User: How does a nanobody engage a surface where hydrophobic side chains mix with arginines and exposed loop backbone? The target is N-(5'-phosphoribosyl)anthranilate isomerase from Chloroflexota.

Target: MTRVKICGISEAAYALAAAEAGADFIGLVFAPSKRQVTVDKAGEIILALKRLPSPPLAVGVFVNTPAHEVNRIAECCRLDWVQLSGDESWEYCKDIERPIIKAIHVPNWKHEEETLDDLSIGHKLLKGRAFICLLDSHVEGSYGGTGQTFDWGLAGQVSQRFPVIIAGGLSPENVGQAIKLVRPWGVDVSSGVETEGVKDVAKIKAFIRAVKKADKERQKQGLRTKKAEEDGR

Starting nanobody: QVQLVETGGGLVQPGGSLRLSCTASGFDDDDLFMTWYRQAPGKQRELVAVITISDDGTNYTDSVRGRFTISRDNTKNMVYLQMNSLKPEDTAVYYCNVLPGTSWGQGTQVTVSS

Structure prediction before any mutation:
């Protein structure tokens, strides 16, 4: 089942709505942005989530923050995971105490083999650690259908080797196709479930429904393929 | 839905050993890590040990490294935590989990006191 991360949550009401809709992760941004939360605000949101019987996991999103400060904030706010969305090295990840989402930025695009080699180095260096890569397939200046198929081609190649979260430009309207092409471990959305910069509960629900629909279609295709292999065709 | 049952806790003297067991059921091929967490009184639940399902790679929080060993039996969906050279600071409720799961079992109490 494809996991769903709703990122850029800055109010408890939207965190709870995303949880009710079936989000697996809630993203709280500590780096400078319009969606930035303070330590106190993040703590309030996480406390509200923890009262649920099966709360989504709280993810703190950081950009080029010293590891000791990330660890301090994670403990203060009771984060479950941390996301590293800057230029943090694989070696830097060794100093992080929480499970890690490591962002890989598409605008720093290397040749396909160079990207796979870099990820292989990271997976070897971080063997035994709880981490997942997040591929940001959003290409600057490219929205909707022009850059997405190219970026999703690379994401599909990576997903065959490693569990990955895909991010960048996802919406209720395109996430089903992204899942079909990439077969990711998870999907991440922020602005694609907003209206005029504010989280939109109807879009959050629509996004999660589109993911569940795509998963059901993938399961049906998998069952047909397995049956054909068993029949020797 | 993941179901988790922890056993093997108890009262032990400093320097002693315990072996915790966890039965994890209902997880699927997309679950990535089996883990042990602990929660001491008045403190937050903290990650103690990880084993990667695909290749049995392991890692530990610094305070237990060299003393605790995580292992699994993939044929029985079992994960274990061998705890040696136990200290009073290891006193906590221990939980297993399958990351990135959101469900928790009841845990098993480990008490280290003289």

Reply: It has to cover nonpolar groups while accommodating the charged and polar ones. At the start, binder L32, F33 and P100 rest against hydrophobic target residues, while binder D30 and D31 pair with target R3. All structures and outcomes here are computed predictions, not measurements. Numbering is sequential along each chain, without an antibody scheme.

User: What does D28→N/F33→L in CDR1 do?

Reply: This mutant is predicted to be strongly deleterious. Binder D28 has no stable partner, whereas F33 lies against target A130 and F131. The mutant cannot be placed reliably. Leucine may be a poor replacement for the flat ring, but either substitution could be responsible.

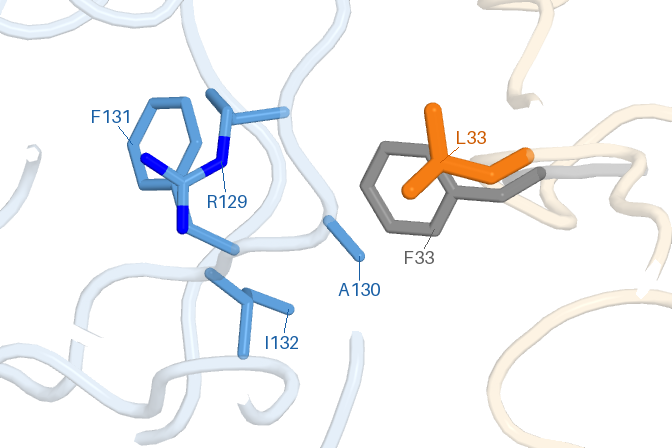
F33→L near target A130 and F131, with the old side chain gray, the new one orange and target residues blue. Each close-up shows one of several predicted models, with close polar atoms joined by dashes; the text goes by what most predictions agree on, which may be fewer bonds.

User: And T102→V in CDR3?

Reply: It is predicted to be damaging. Binder T102 touches target L57, and with valine the binding arrangement becomes uncertain. The two side chains are similar in size, which suggests that threonine's hydroxyl matters, although the contacts do not show why.

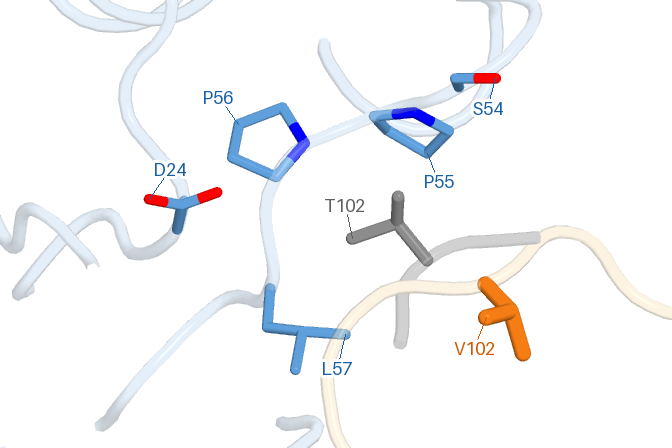
T102→V beside target P55, P56 and L57.

User: What about L32→F/F33→L in CDR1?

Reply: The swap is predicted to be highly damaging. Binder L32 nestles among target I132, P163 and W185, while F33 covers target A130 and F131. No dependable complex emerges after the exchange. Composition is unchanged, so the placement of each shape probably counts.

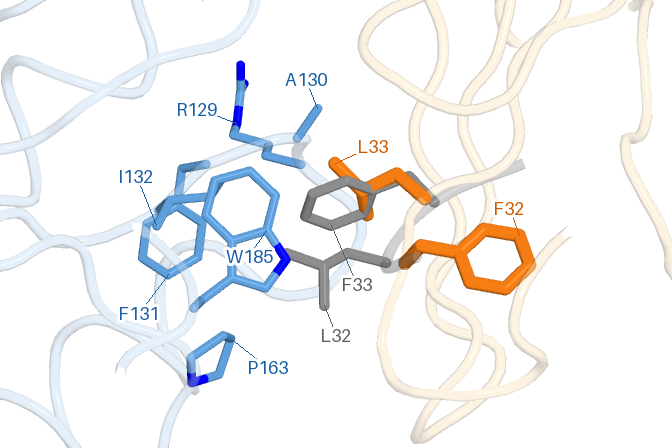
L32→F/F33→L laid onto the earlier design's pose, near target A130, F131, I132, P163 and W185.

User: How does N59→I/L99→I, spanning CDR2 and CDR3, fare?

Reply: This pair is predicted to be deleterious. Binder N59 leans on target G128 and R129, with a backbone-to-backbone hydrogen bond to G128. Binder L99 only grazes target W81, P99 and A130. The mutant's contacts are uncertain. Isoleucine branches close to the backbone and might disturb either loop.

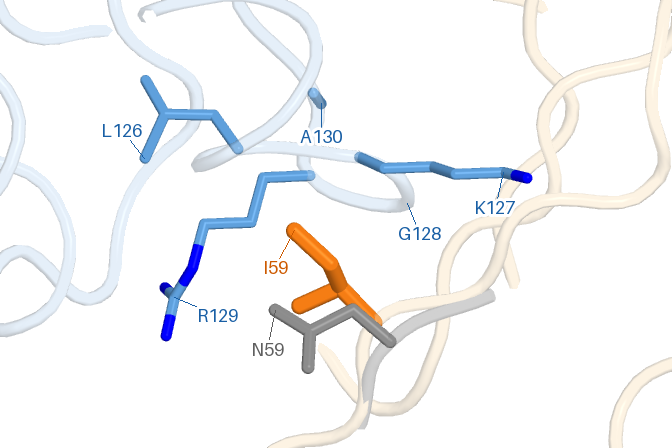
N59→I laid onto the earlier design's pose, beside target G128 and R129.

User: What happens with D55→N in CDR2?

Reply: It is predicted to be severely damaging. Binder D55 only brushes target K127, yet the asparagine mutant has no reliable placement. Attraction between aspartate and lysine could matter at a distance, though so light a contact hardly explains the size of the effect.

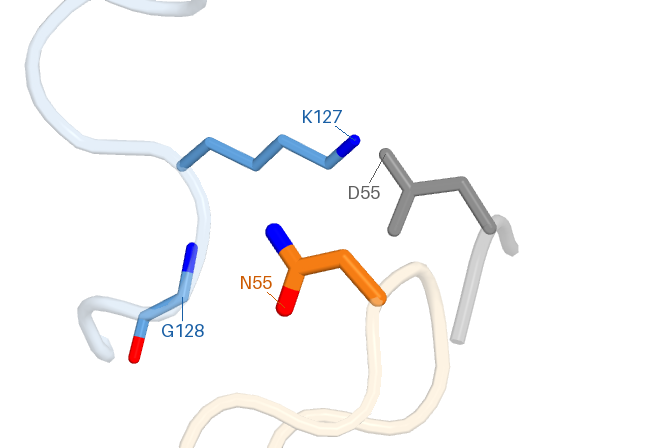
D55→N near target K127 and G128.

User: And D31→N in CDR1?

Reply: This one is predicted to be beneficial, and it replaces the starting sequence as the working design. The salt bridge to target R3 gives way to a glancing contact. Elsewhere, binder V50 gains contact with target G128, while binder N59 loses its backbone hydrogen bond there. Removing a charge may ease repulsion within the very acidic CDR1.

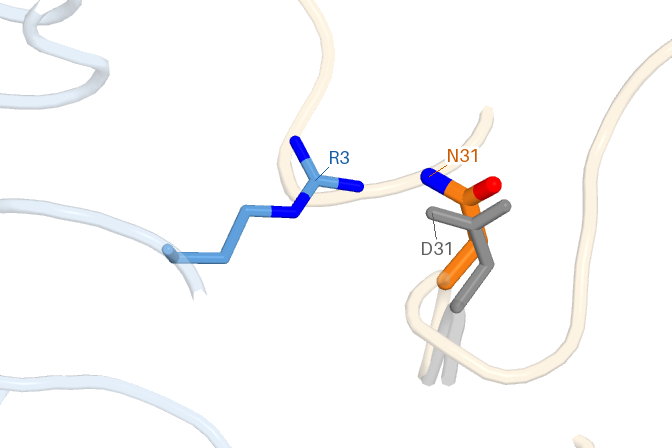
D31→N beside target R3.

User: What does P100→L in CDR3 do?

Reply: Leucine is predicted to be deleterious. Binder P100 meets three target aromatics, F25, W81 and W185, and leucine keeps only W185. Binder T52 gains contact with target G128, and binder R65 no longer lies close to the like-charged target R129, but apparently neither compensates. Proline's compact ring seems to fit the aromatic cluster better.

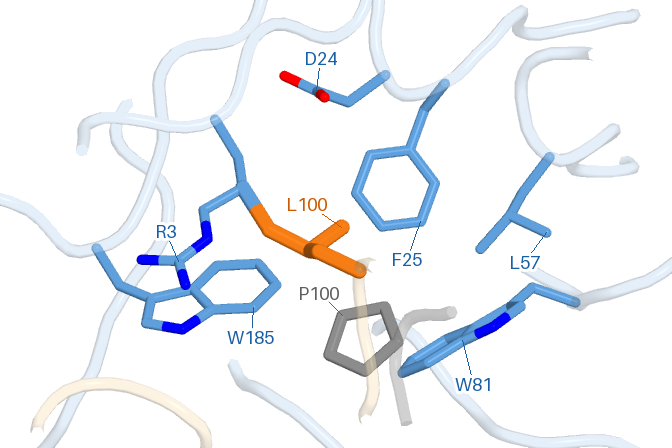
P100→L among target F25, W81 and W185.

User: How about F33→R in CDR1?

Reply: It is predicted to be strongly deleterious. Phenylalanine covers target A130 and F131, while arginine leaves the nanobody without a convincing orientation. A flexible, charged side chain is probably ill suited to that nonpolar patch.

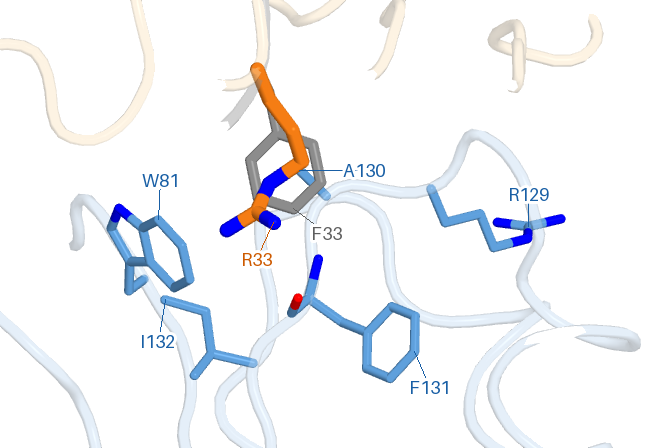
F33→R laid onto the earlier design's pose, near target R129, A130 and F131.

User: What comes of D30→E/D56→G, in CDR1 and CDR2?

Reply: Together they are predicted to be highly advantageous, and both enter the working design. Binder E30 keeps the hydrogen bond from its backbone to target W185 but loses the one D30 makes to the backbone of target M1. Binder V50 loses contact with target G128, and binder position 56 has no stable partner before or after. These contacts do not explain the gain. Glycine might relax CDR2, but neither substitution is tested alone.

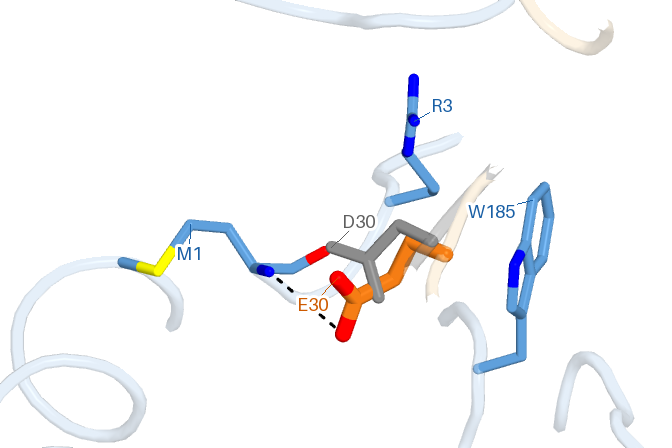
D30→E near target M1, R3 and W185.

User: And T52→Y/D55→N in CDR2?

Reply: The combination is predicted to be severely damaging. Binder T52 skims target G128 and R129, as binder D55 does target K127, and the mutant yields no trustworthy complex. D55→N is very damaging alone in the starting design, so it may suffice here, leaving tyrosine's effect unknown.

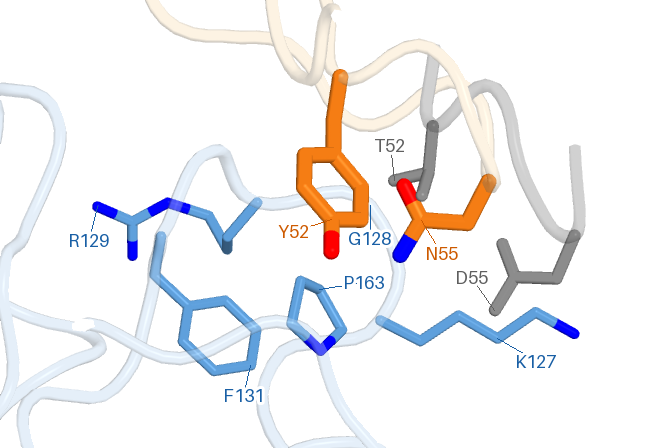
T52→Y/D55→N beside target K127, G128 and R129.

User: What about E30→H in CDR1?

Reply: Histidine is predicted to be beneficial and joins the working design. It retains the backbone hydrogen bond to target W185, restores the bond to the backbone of target M1, and lies against target M1, R3 and W185. Binder D28 now forms a salt bridge with target R3, and binder V50 regains target G128. The imidazole ring plausibly suits this mixed surface because it can both pack and hydrogen-bond.

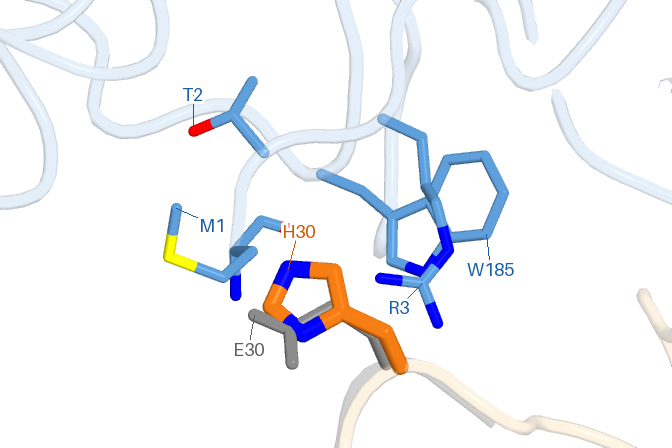
E30→H among target M1, T2, R3 and W185.

User: How does P100→R in CDR3 fare?

Reply: This substitution is predicted to be highly damaging. Proline's fit against target F25, W81 and W185 gives way to an uncertain arrangement. As with leucine, losing the compact ring may hurt, and burying a charge could add to the cost.

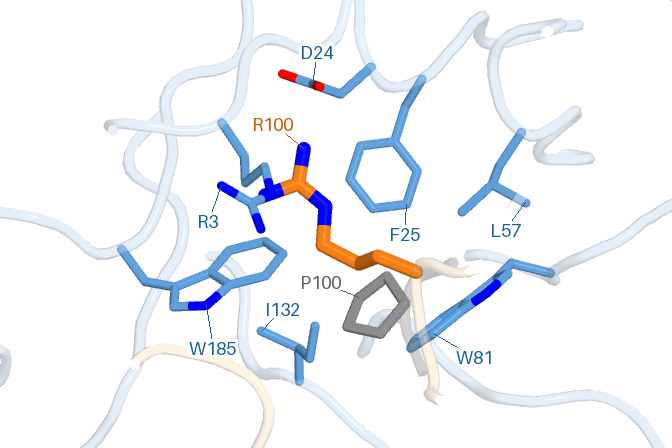
P100→R laid onto the earlier design's pose, near target F25, W81 and W185.

User: And V50→L in CDR2?

Reply: It is predicted to be deleterious. Valine touches target G128 and A130, and leucine also reaches target R129. However, binder N59 loses its contact with that arginine, and binder R65 is no longer close to it. The larger side chain may disturb the fit of its neighbours.

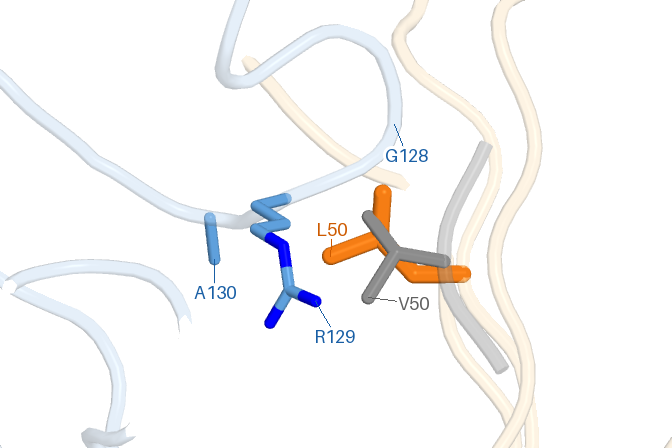
V50→L beside target G128, R129 and A130.

User: What does L32→F/F33→P in CDR1 do?

Reply: This mutant is predicted to be strongly deleterious. Binder L32 contacts target I132, P163 and W185, and binder F33 contacts target A130 and F131, but their replacements cannot be located with confidence. Phenylalanine may crowd the first position, or proline may distort the loop at the second.

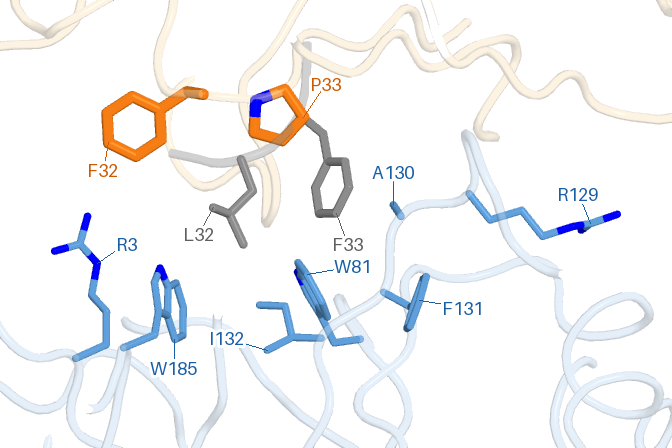
L32→F/F33→P laid onto the earlier design's pose, near target A130, F131, I132 and W185.

User: What about G57→L in CDR2?

Reply: It is predicted to be severely damaging. Binder G57 makes only faint contact with target K127 and G128. Leucine settles against K127, and binder N59 gains a hydrogen bond to that lysine's backbone. The added contacts do not account for the loss, so the loop may need glycine's conformational freedom.

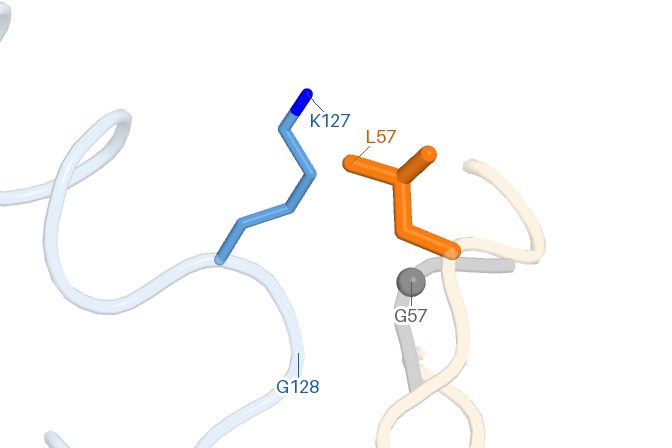
G57→L beside target K127 and G128.

User: Which design comes out best overall?

Reply: The working design carrying D30→H/D31→N/D56→G relative to the start. It is predicted to bind far better than the starting nanobody, with a confidently modelled interface.

Its sequence: QVQLVETGGGLVQPGGSLRLSCTASGFDDHNLFMTWYRQAPGKQRELVAVITISDGGTNYTDSVRGRFTISRDNTKNMVYLQMNSLKPEDTAVYYCNVLPGTSWGQGTQVTVSS

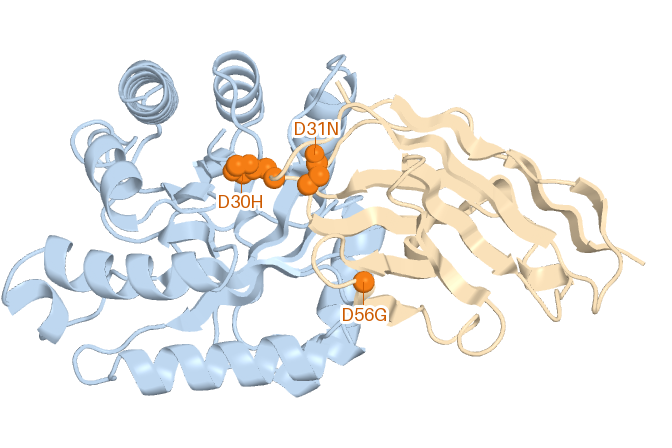
The final complex, with the target pale blue, the binder pale orange and the side chains that differ from the start as orange spheres.

User: What does this target want from a binder?

Reply: The predictions favor closely fitted nonpolar side chains: binder L32 against target I132, P163 and W185, binder F33 over target A130 and F131, and binder P100 among target F25, W81 and W185. At the target's N-terminus, they favor histidine at binder position 30 for packing and hydrogen bonding, with neutral N31 beside it and D28 pairing with target R3.

Along the target loop from K127 to A130, they favor keeping binder V50 small, D55 acidic and G57 a glycine. Binder T102 is preferred to valine beside target L57. Binder N59 and framework Q44 also contribute contacts, the latter to target E75, R78 and R98, though neither is tested alone.

They argue against arginine on the hydrophobic patches, extra bulk at binder positions 50, 57 and 100, and neutralizing acidic residues indiscriminately, since the same substitution is predicted to help at D31 and to do severe harm at D55.